Mutating a nanobody against a GreA/GreB C-terminal domain protein

The target was a transcription elongation factor GreA/GreB C-terminal domain-containing protein from Candidatus Wildermuthbacteria, and the binder was a nanobody. No design was made or assayed, so all structures and outcomes are predictions.

Target sequence: MEKVDNYTQNQSPVVDIGVKIEIEVNGEPQIWEIVGPGKSDILNGKISCTAPLIQCLLGRKRGEVVDSRIVGRSIKVTIRDILFSSGNMD

Starting nanobody: QVQLVESGGGLVQAGGSLRLSCAASGSPKHPFFHGWYRQAPGKERELVAAIDSIELILYYADSVKGRFTISRDNAKNTVYLQMNSLKPEDTAVYYCAASASPGGGGYWGQGTQVTVSS

Structure prediction before any mutation:
Amino acid sequence: MEKVDNYTQNQSPVVDIGVKIEIEVNGEPQIWEIVGPGKSDILNGKISCTAPLIQCLLGRKRGEVVDSRIVGRSIKVTIRDILFSSGNMD
Amino acid sequence: QVQLVESGGGLVQAGGSLRLSCAASGSPKHPFFHGWYRQAPGKERELVAAIDSIELILYYADSVKGRFTISRDNAKNTVYLQMNSLKPEDTAVYYCAASASPGGGGYWGQGTQVTVSS
């Protein structure tokens, strides 16, 4: 028996370095691993916490909907899921 | 099938400017995520700048901030890298990359050489 269900799952992750997020940006699905400054790699699905898209999401939780304006464009971001990344020790 | 064709590389003196273009041929109607990568001799390939399908600028490397600008023209299916105030350390092969989704793999151009001389 693992006491994990109630205790661990009440600590829902927030958007931050070391998580993988599943989001929709204006309805388009995007999956990102959030990494530290200077470590973005788009084709490997890694995005810096300093990116404008991520900056508007920091600290938010699964299920939140964020409306923002970035570089003159209105975006709506739905946070579908937040998972701890296997590489979150970096 | 999508092909990426880079152009605009060449030899330029330090302090000069170049504008790289990356045209997608066989183009889907769906806008891609784009990155410009570069690889200098003896170094690992690095992401220099990135832009998403809706023109959000996703990334600039610290070494190019304030000097390089990524942009796109979706009507032409073309992405640009405006490189100003070039330095010898910017010498590299520059690769355009594109993907329909982050982390989903994608397409690479063949690369274009940029050489910055003193």

The site on the target combined strand residues Gln30, Trp32, Ile70, Arg73 and Ile75 with a loop running from Ser40 to Leu43. Initially the binder's CDR1 and CDR3 lay against Gln30 and Trp32, CDR2 reached Ile70, Arg73 and Ile75, and framework residues helped cover the loop. Numbering is sequential along each chain, and all mutations are in the binder.

1. Together, p.Phe33Asn (CDR1), p.Ile54Val (CDR2) and p.Ser99Lys (CDR3) produced much tighter predicted binding than the starting design. Phe33 had rested on target Gln30 and Trp32; in a shifted pose, Asn33 instead packed on target Ile42 and hydrogen-bonded to its backbone. Val54 kept the backbone hydrogen bond to target Arg73 and added packing on Val25 and Glu28. Ser99 had only grazed target Leu43, whereas the longer Lys99 lay along it and hydrogen-bonded to Asn44. Better anchoring on the target loop may have outweighed some lost framework contacts, though no mutation could be credited alone. This candidate became the working design.

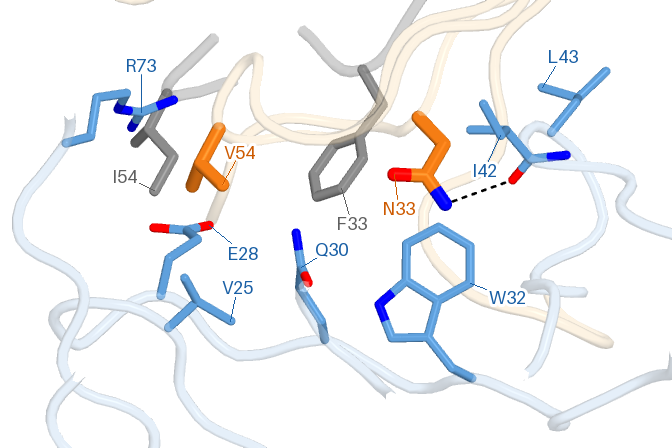
Mutations p.Ile54Val and p.Phe33Asn near target Glu28, Trp32, Ile42 and Arg73, with old side chains gray, new ones orange and target residues blue. Throughout, dashed lines are the polar contacts of just the one model drawn; the description keeps to bonds found in a majority of the models.

2. Summary for p.Asp52His with p.Ile57Ala, both in CDR2: a large predicted setback. Asp52 had hydrogen-bonded to target Gln30 and packed on Trp32, while Ile57 had covered target Trp32, Ile42 and Ile47. The candidate had no reliable pose. An altered polar contact or the loss of hydrophobic bulk could each have been responsible.

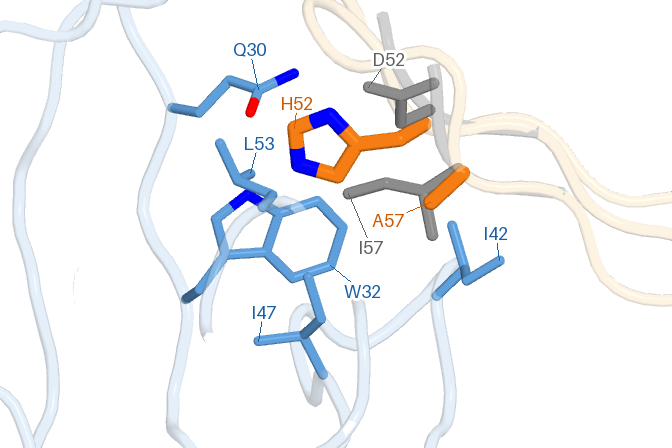
Mutations p.Asp52His and p.Ile57Ala, laid onto the earlier pose, with target Gln30, Trp32, Ile42 and Ile47.

3. Against the target, the CDR2 candidate with p.Leu56Arg and p.Tyr59Trp was predicted to perform far worse than the working design. Leu56 had sat among target Leu53, Ile70 and Ile75, whereas Tyr59 had hardly reached target Ile42. No dependable complex emerged. A charged arginine would plausibly suit that aliphatic patch poorly, although the tryptophan may also have interfered.

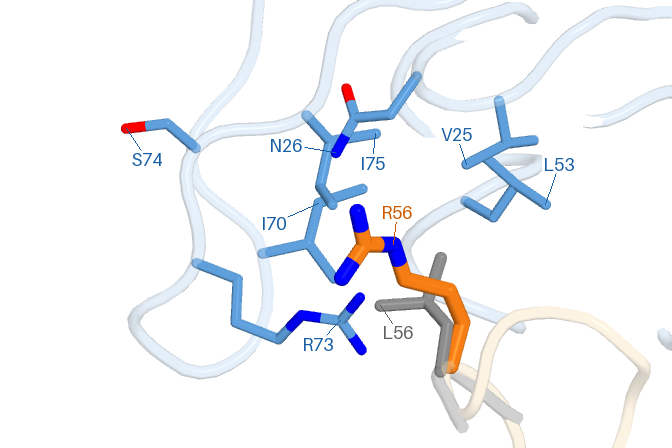
Mutation p.Leu56Arg, superimposed on the earlier pose, with target Leu53, Ile70, Arg73 and Ile75.

4. The CDR2 pair p.Asp52Asn and p.Leu56Tyr received a computed verdict of severely impaired binding. Asparagine kept the shape of Asp52, the partner of target Gln30, but removed its charge. Tyrosine put a broad, hydroxyl-bearing ring where leucine had fitted against target Leu53, Ile70 and Ile75. The binder could not be placed with confidence, leaving both mutations suspect.

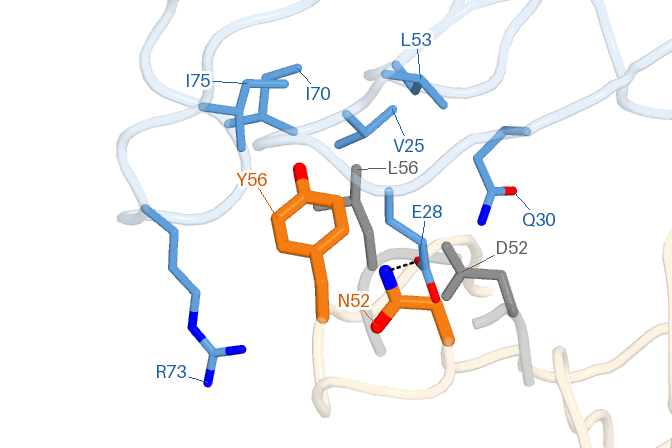
Mutations p.Leu56Tyr and p.Asp52Asn with target Gln30, Leu53, Ile70 and Ile75.

5. The binder bearing p.Pro31Lys (CDR1) and p.Lys99Tyr (CDR3) was predicted to underperform the working design by a wide margin. Pro31 had packed on target Glu28, which Lys31 scarcely touched despite their opposite charges. Tyr99 spread over target Trp32, Ile42, Leu43 and Gly45 but gave up the hydrogen bond to Asn44. The pose shifted, and binder Asn33 lost its hold on Ile42. The added packing apparently did not repay the lost polar anchors.

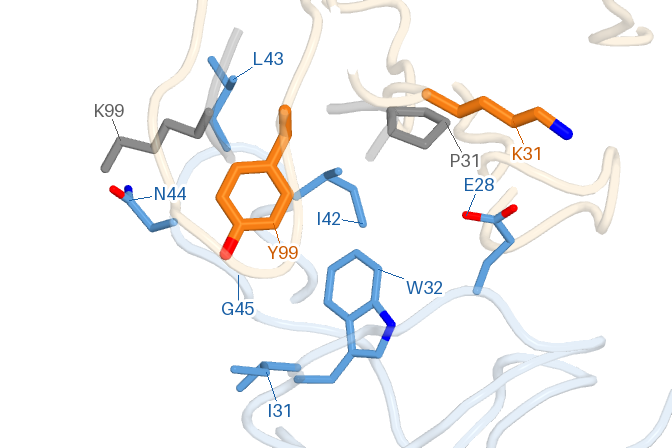
Mutations p.Lys99Tyr and p.Pro31Lys with target Glu28, Trp32, Ile42, Leu43 and Asn44.

6. The modelled complex with p.His34Met (CDR1), p.Leu56Val (CDR2) and p.Pro102Gly (CDR3) was likely looser than that of the working design. Position 34 was marginal before and after. The shorter Val56 kept target Ile70 but lost Leu53 and Ile75, and Gly102 lacked proline's packing on target Ile31 and Gly45. The pose moved, again separating binder Asn33 from target Ile42. Reduced hydrophobic coverage was one possible cause.

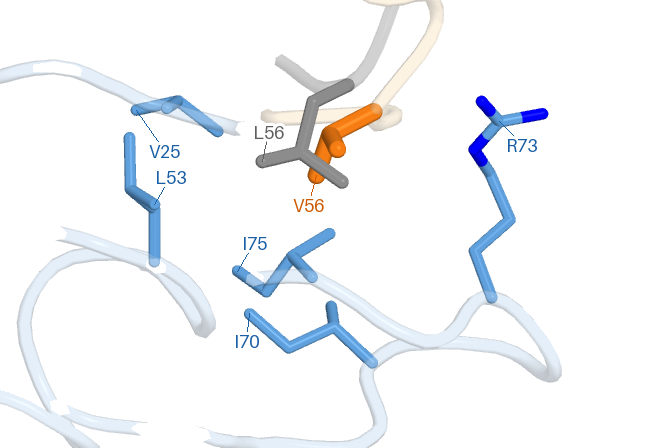
Mutation p.Leu56Val with target Leu53, Ile70 and Ile75.

7. In CDR1, p.His30Ile and p.His34Trp produced looser predicted binding than the working design. His30 had packed on target Pro29, while Ile30 made no lasting contact. Trp34, for all its size, only brushed target Leu43, as histidine had. The pair thus gave up a contact and brought none in return, which may explain the decline.

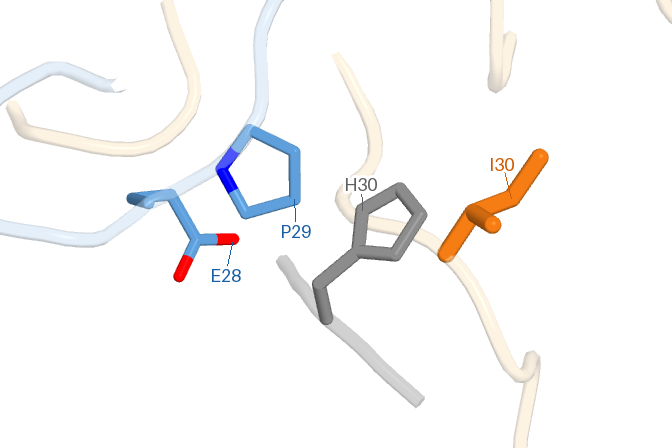
Mutation p.His30Ile with target Glu28 and Pro29.

8. Summary for p.Leu58Thr (CDR2) with p.Gly105Thr (CDR3): a predicted improvement. Both leucine and threonine at 58 only skimmed target Ile42, and position 105 had no steady contact in either form. The contacts did not explain the gain, though an effect on the binder's own loop conformations was conceivable. Both threonines entered the working design.

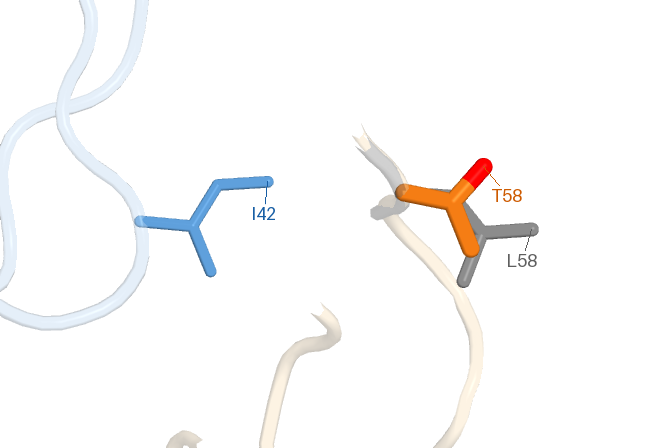
Mutation p.Leu58Thr beside target Ile42.

9. Against the target, the CDR2 candidate with p.Asp52Asn and p.Ile57Leu fared far worse than the working design in the prediction. Leu57 reached the same target residues as isoleucine: Trp32, Ile42 and Ile47. Asn52, however, lost the hydrogen bond to target Gln30 and the packing on Trp32. Hydrogen bonds from binder His30 to target Glu28 and from binder Val54 to target Arg73 also disappeared. This suggested that the aspartate helped position its neighbours, although the leucine was not cleared.

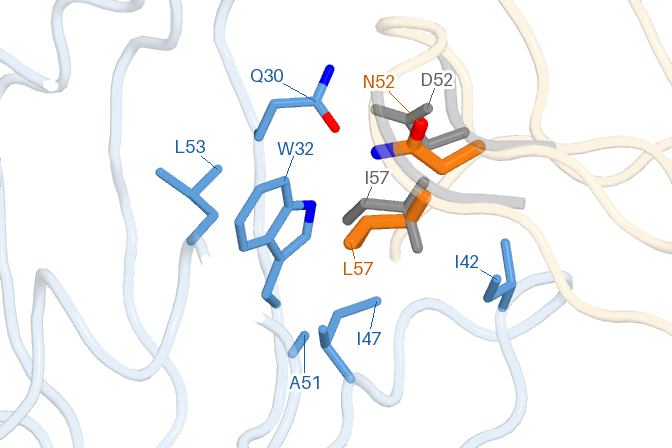
Mutations p.Ile57Leu and p.Asp52Asn with target Gln30, Trp32, Ile42 and Ile47.

10. The candidate with p.His30Arg (CDR1) and p.Ile57Val (CDR2) received a computed verdict of roughly equivalent binding. His30 had hydrogen-bonded to target Glu28 and packed on Pro29; Arg30 barely met either. Val57 retained target Ile42 and Ile47 but no longer reached Trp32, and binder Leu56 exchanged target Leu53 for Arg73. The lost contacts seemed dispensable in this combination. The working design stayed unchanged.

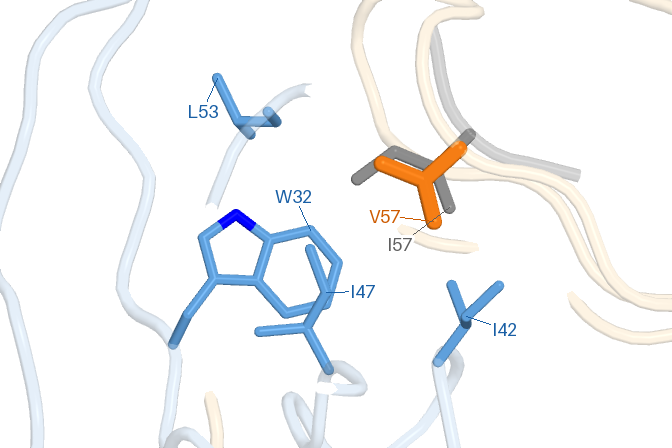
Mutation p.Ile57Val with target Trp32, Ile42, Ile47 and Leu53.

11. The binder bearing p.Asp52Ser (CDR2) and p.Ser101Ala (CDR3) fell far short of the working design in predicted binding, and no trustworthy pose was found. Ser101 had made only a glancing contact with target Ile31. Suspicion therefore fell mainly on position 52, where a short, neutral serine might not replace aspartate against target Gln30 and Trp32.

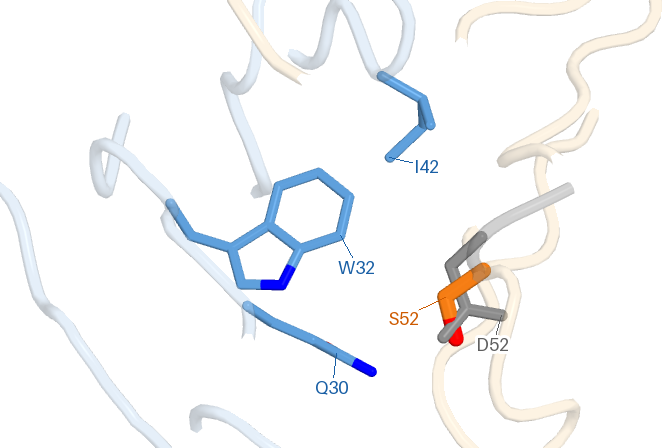
Mutation p.Asp52Ser with target Gln30, Trp32 and Ile42.

12. The modelled complex with p.His30Arg (CDR1), p.Glu55Gly and p.Leu56Val (both CDR2) was likely looser than that of the working design. Arg30 again lacked histidine's hydrogen bond to target Glu28, and Gly55 lost the backbone hydrogen bond to target Arg73. Val56 packed on target Arg73 and Ile75 but left Leu53 and Ile70, although binder Ile57 picked up Leu53. As in candidate 6, valine appeared too short to span the patch.

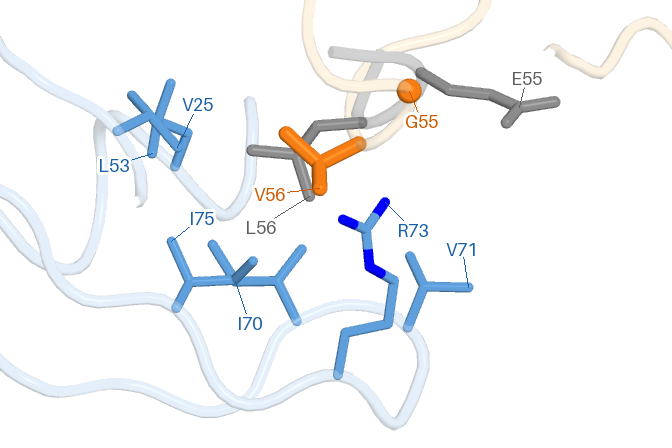
Mutations p.Leu56Val and p.Glu55Gly with target Leu53, Ile70, Arg73 and Ile75.

13. Combining p.His30Phe and p.Asn33Phe (CDR1) with p.Ala97Tyr (CDR3) produced far looser predicted binding than the working design, with no credible pose. The phenylalanines could not supply the side-chain hydrogen bonds that His30 had made to target Glu28 and Asn33 to the backbone of target Ile42. Tyrosine may also have crowded target Leu43, against which the small Ala97 had packed.

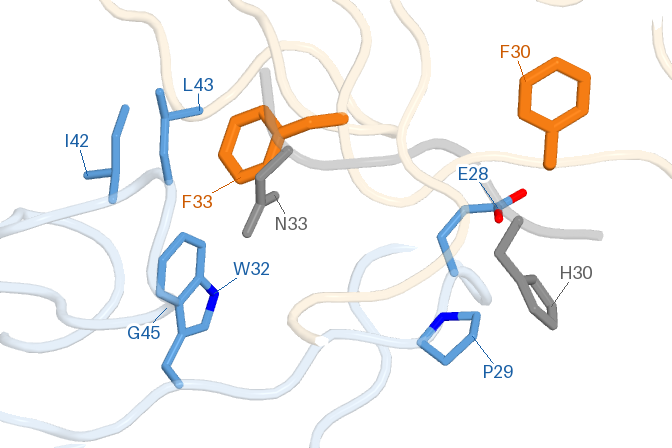
Mutations p.Asn33Phe and p.His30Phe with target Glu28, Pro29, Ile42 and Leu43.

14. Summary for p.Glu55Gly (CDR2) with p.Pro102Gly (CDR3): a predicted improvement. This time Gly55 kept the backbone hydrogen bond to target Arg73, an interaction that needs no side chain. Gly102 had less contact with target Ile31 than proline did. Binder Ile57 gained target Leu53, while binder Val54 lost target Val25. Added flexibility may have let the loops settle, but the contacts gave no clear explanation. Each glycine had earlier appeared in a setback alongside p.Leu56Val, which strengthened the case against that valine. Both were carried into the working design.

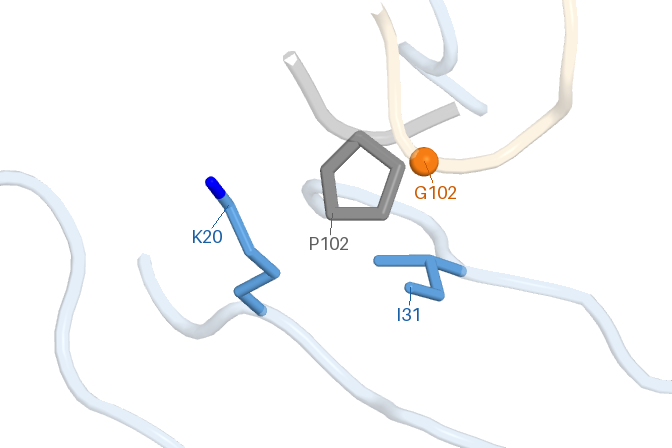
Mutation p.Pro102Gly with target Lys20 and Ile31.

15. Against the target, the CDR1 candidate with p.Pro31Arg and p.Asn33Tyr was predicted to do worse than the working design. Arg31 preserved proline's packing on target Glu28 and added a backbone hydrogen bond to it. Tyr33 packed on target Gln30, Trp32 and Ile42 and hydrogen-bonded to Trp32 and the Ile31 backbone, but lacked asparagine's bond to the Ile42 backbone. Binder His30 also lost target Glu28, and binder Ala97 lost target Leu43. The new interactions seemed worth less than those they displaced.

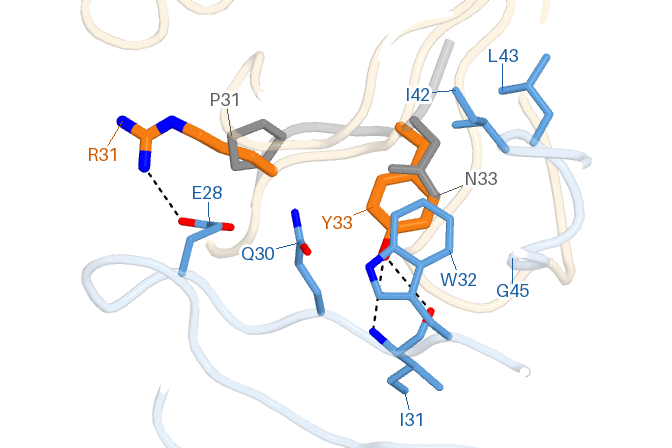
Mutations p.Asn33Tyr and p.Pro31Arg with target Glu28, Gln30, Ile31, Trp32 and Ile42.

16. The candidate with p.Asn33Phe (CDR1) and p.Val54Trp (CDR2) received a computed verdict of severely impaired binding. Phe33 traded the hydrogen bond to the target Ile42 backbone for packing on Trp32, Ile42 and Ile47. Trp54 lay on target Ile70, Val71, Arg73 and Ile75, without valine's Glu28 contact or backbone bond to Arg73. The pose shifted, restoring some framework contacts but pulling binder His30 off target Glu28 and Pro29. The large rings probably forced a less favorable fit.

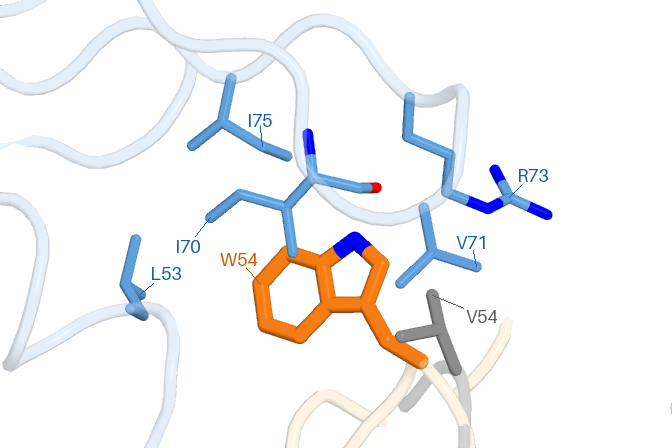
Mutation p.Val54Trp, with the old binder laid onto the new pose, near target Ile70, Val71, Arg73 and Ile75.

17. The binder bearing p.Ala50Thr and p.Gly55Asn, both in CDR2, was predicted to underperform the working design badly. Thr50 still packed on target Ile42, and Asn55 kept the backbone hydrogen bond to target Arg73. Farther away, binder His30 lost target Glu28 and Pro29. Since a similar loss had been tolerated in candidate 10, the contacts did not account for so large a decline.

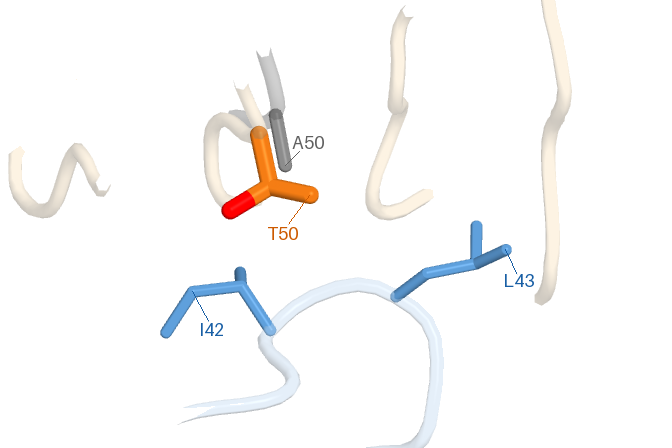
Mutation p.Ala50Thr with target Ile42 and Leu43.

The best design overall was candidate 14, which carried p.Phe33Asn, p.Ile54Val, p.Glu55Gly, p.Leu58Thr, p.Ser99Lys, p.Pro102Gly and p.Gly105Thr. Its interface was modelled with confidence, and its predicted binding was far better than that of the start.

Final nanobody: QVQLVESGGGLVQAGGSLRLSCAASGSPKHPFNHGWYRQAPGKERELVAAIDSVGLITYYADSVKGRFTISRDNAKNTVYLQMNSLKPEDTAVYYCAAKASGGGTGYWGQGTQVTVSS

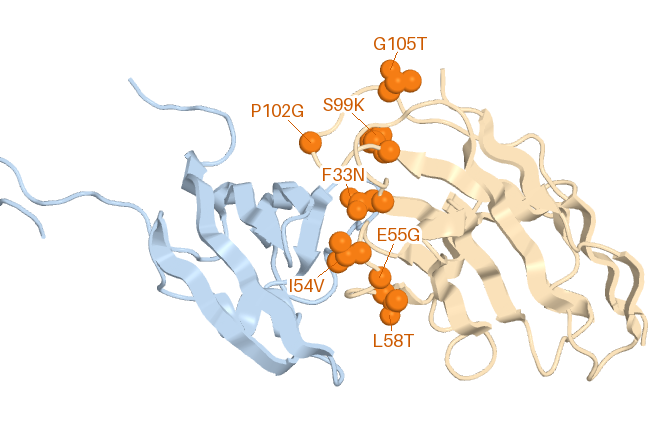
The whole final complex, with the target pale blue, the binder pale orange and side chains that differ from the start as orange spheres.

Because mutations always came in groups, preferences at single positions remained inferences. The predictions favored precise polar anchors: binder Asp52 at target Gln30, Asn33 at the backbone of target Ile42, and Lys99 along target Leu43 to Asn44. Binder His30 and Pro31 covered target Glu28 and Pro29, though arginine at 30 was tolerated once. In CDR2, the predictions favored Val54 and Gly55 bonding through their backbones to target Arg73, Leu56 spanning target Leu53, Ile70 and Ile75, and a branched aliphatic residue at 57, isoleucine or perhaps valine, on target Ile42 and Ile47. The best design also kept small alanines at 50 and 97 against the target loop. The predictions argued against replacing Asp52, even with asparagine, against shortening, enlarging or charging Leu56, and against aromatic rings at 33, 54 or 99, where new packing came at the cost of established hydrogen bonds.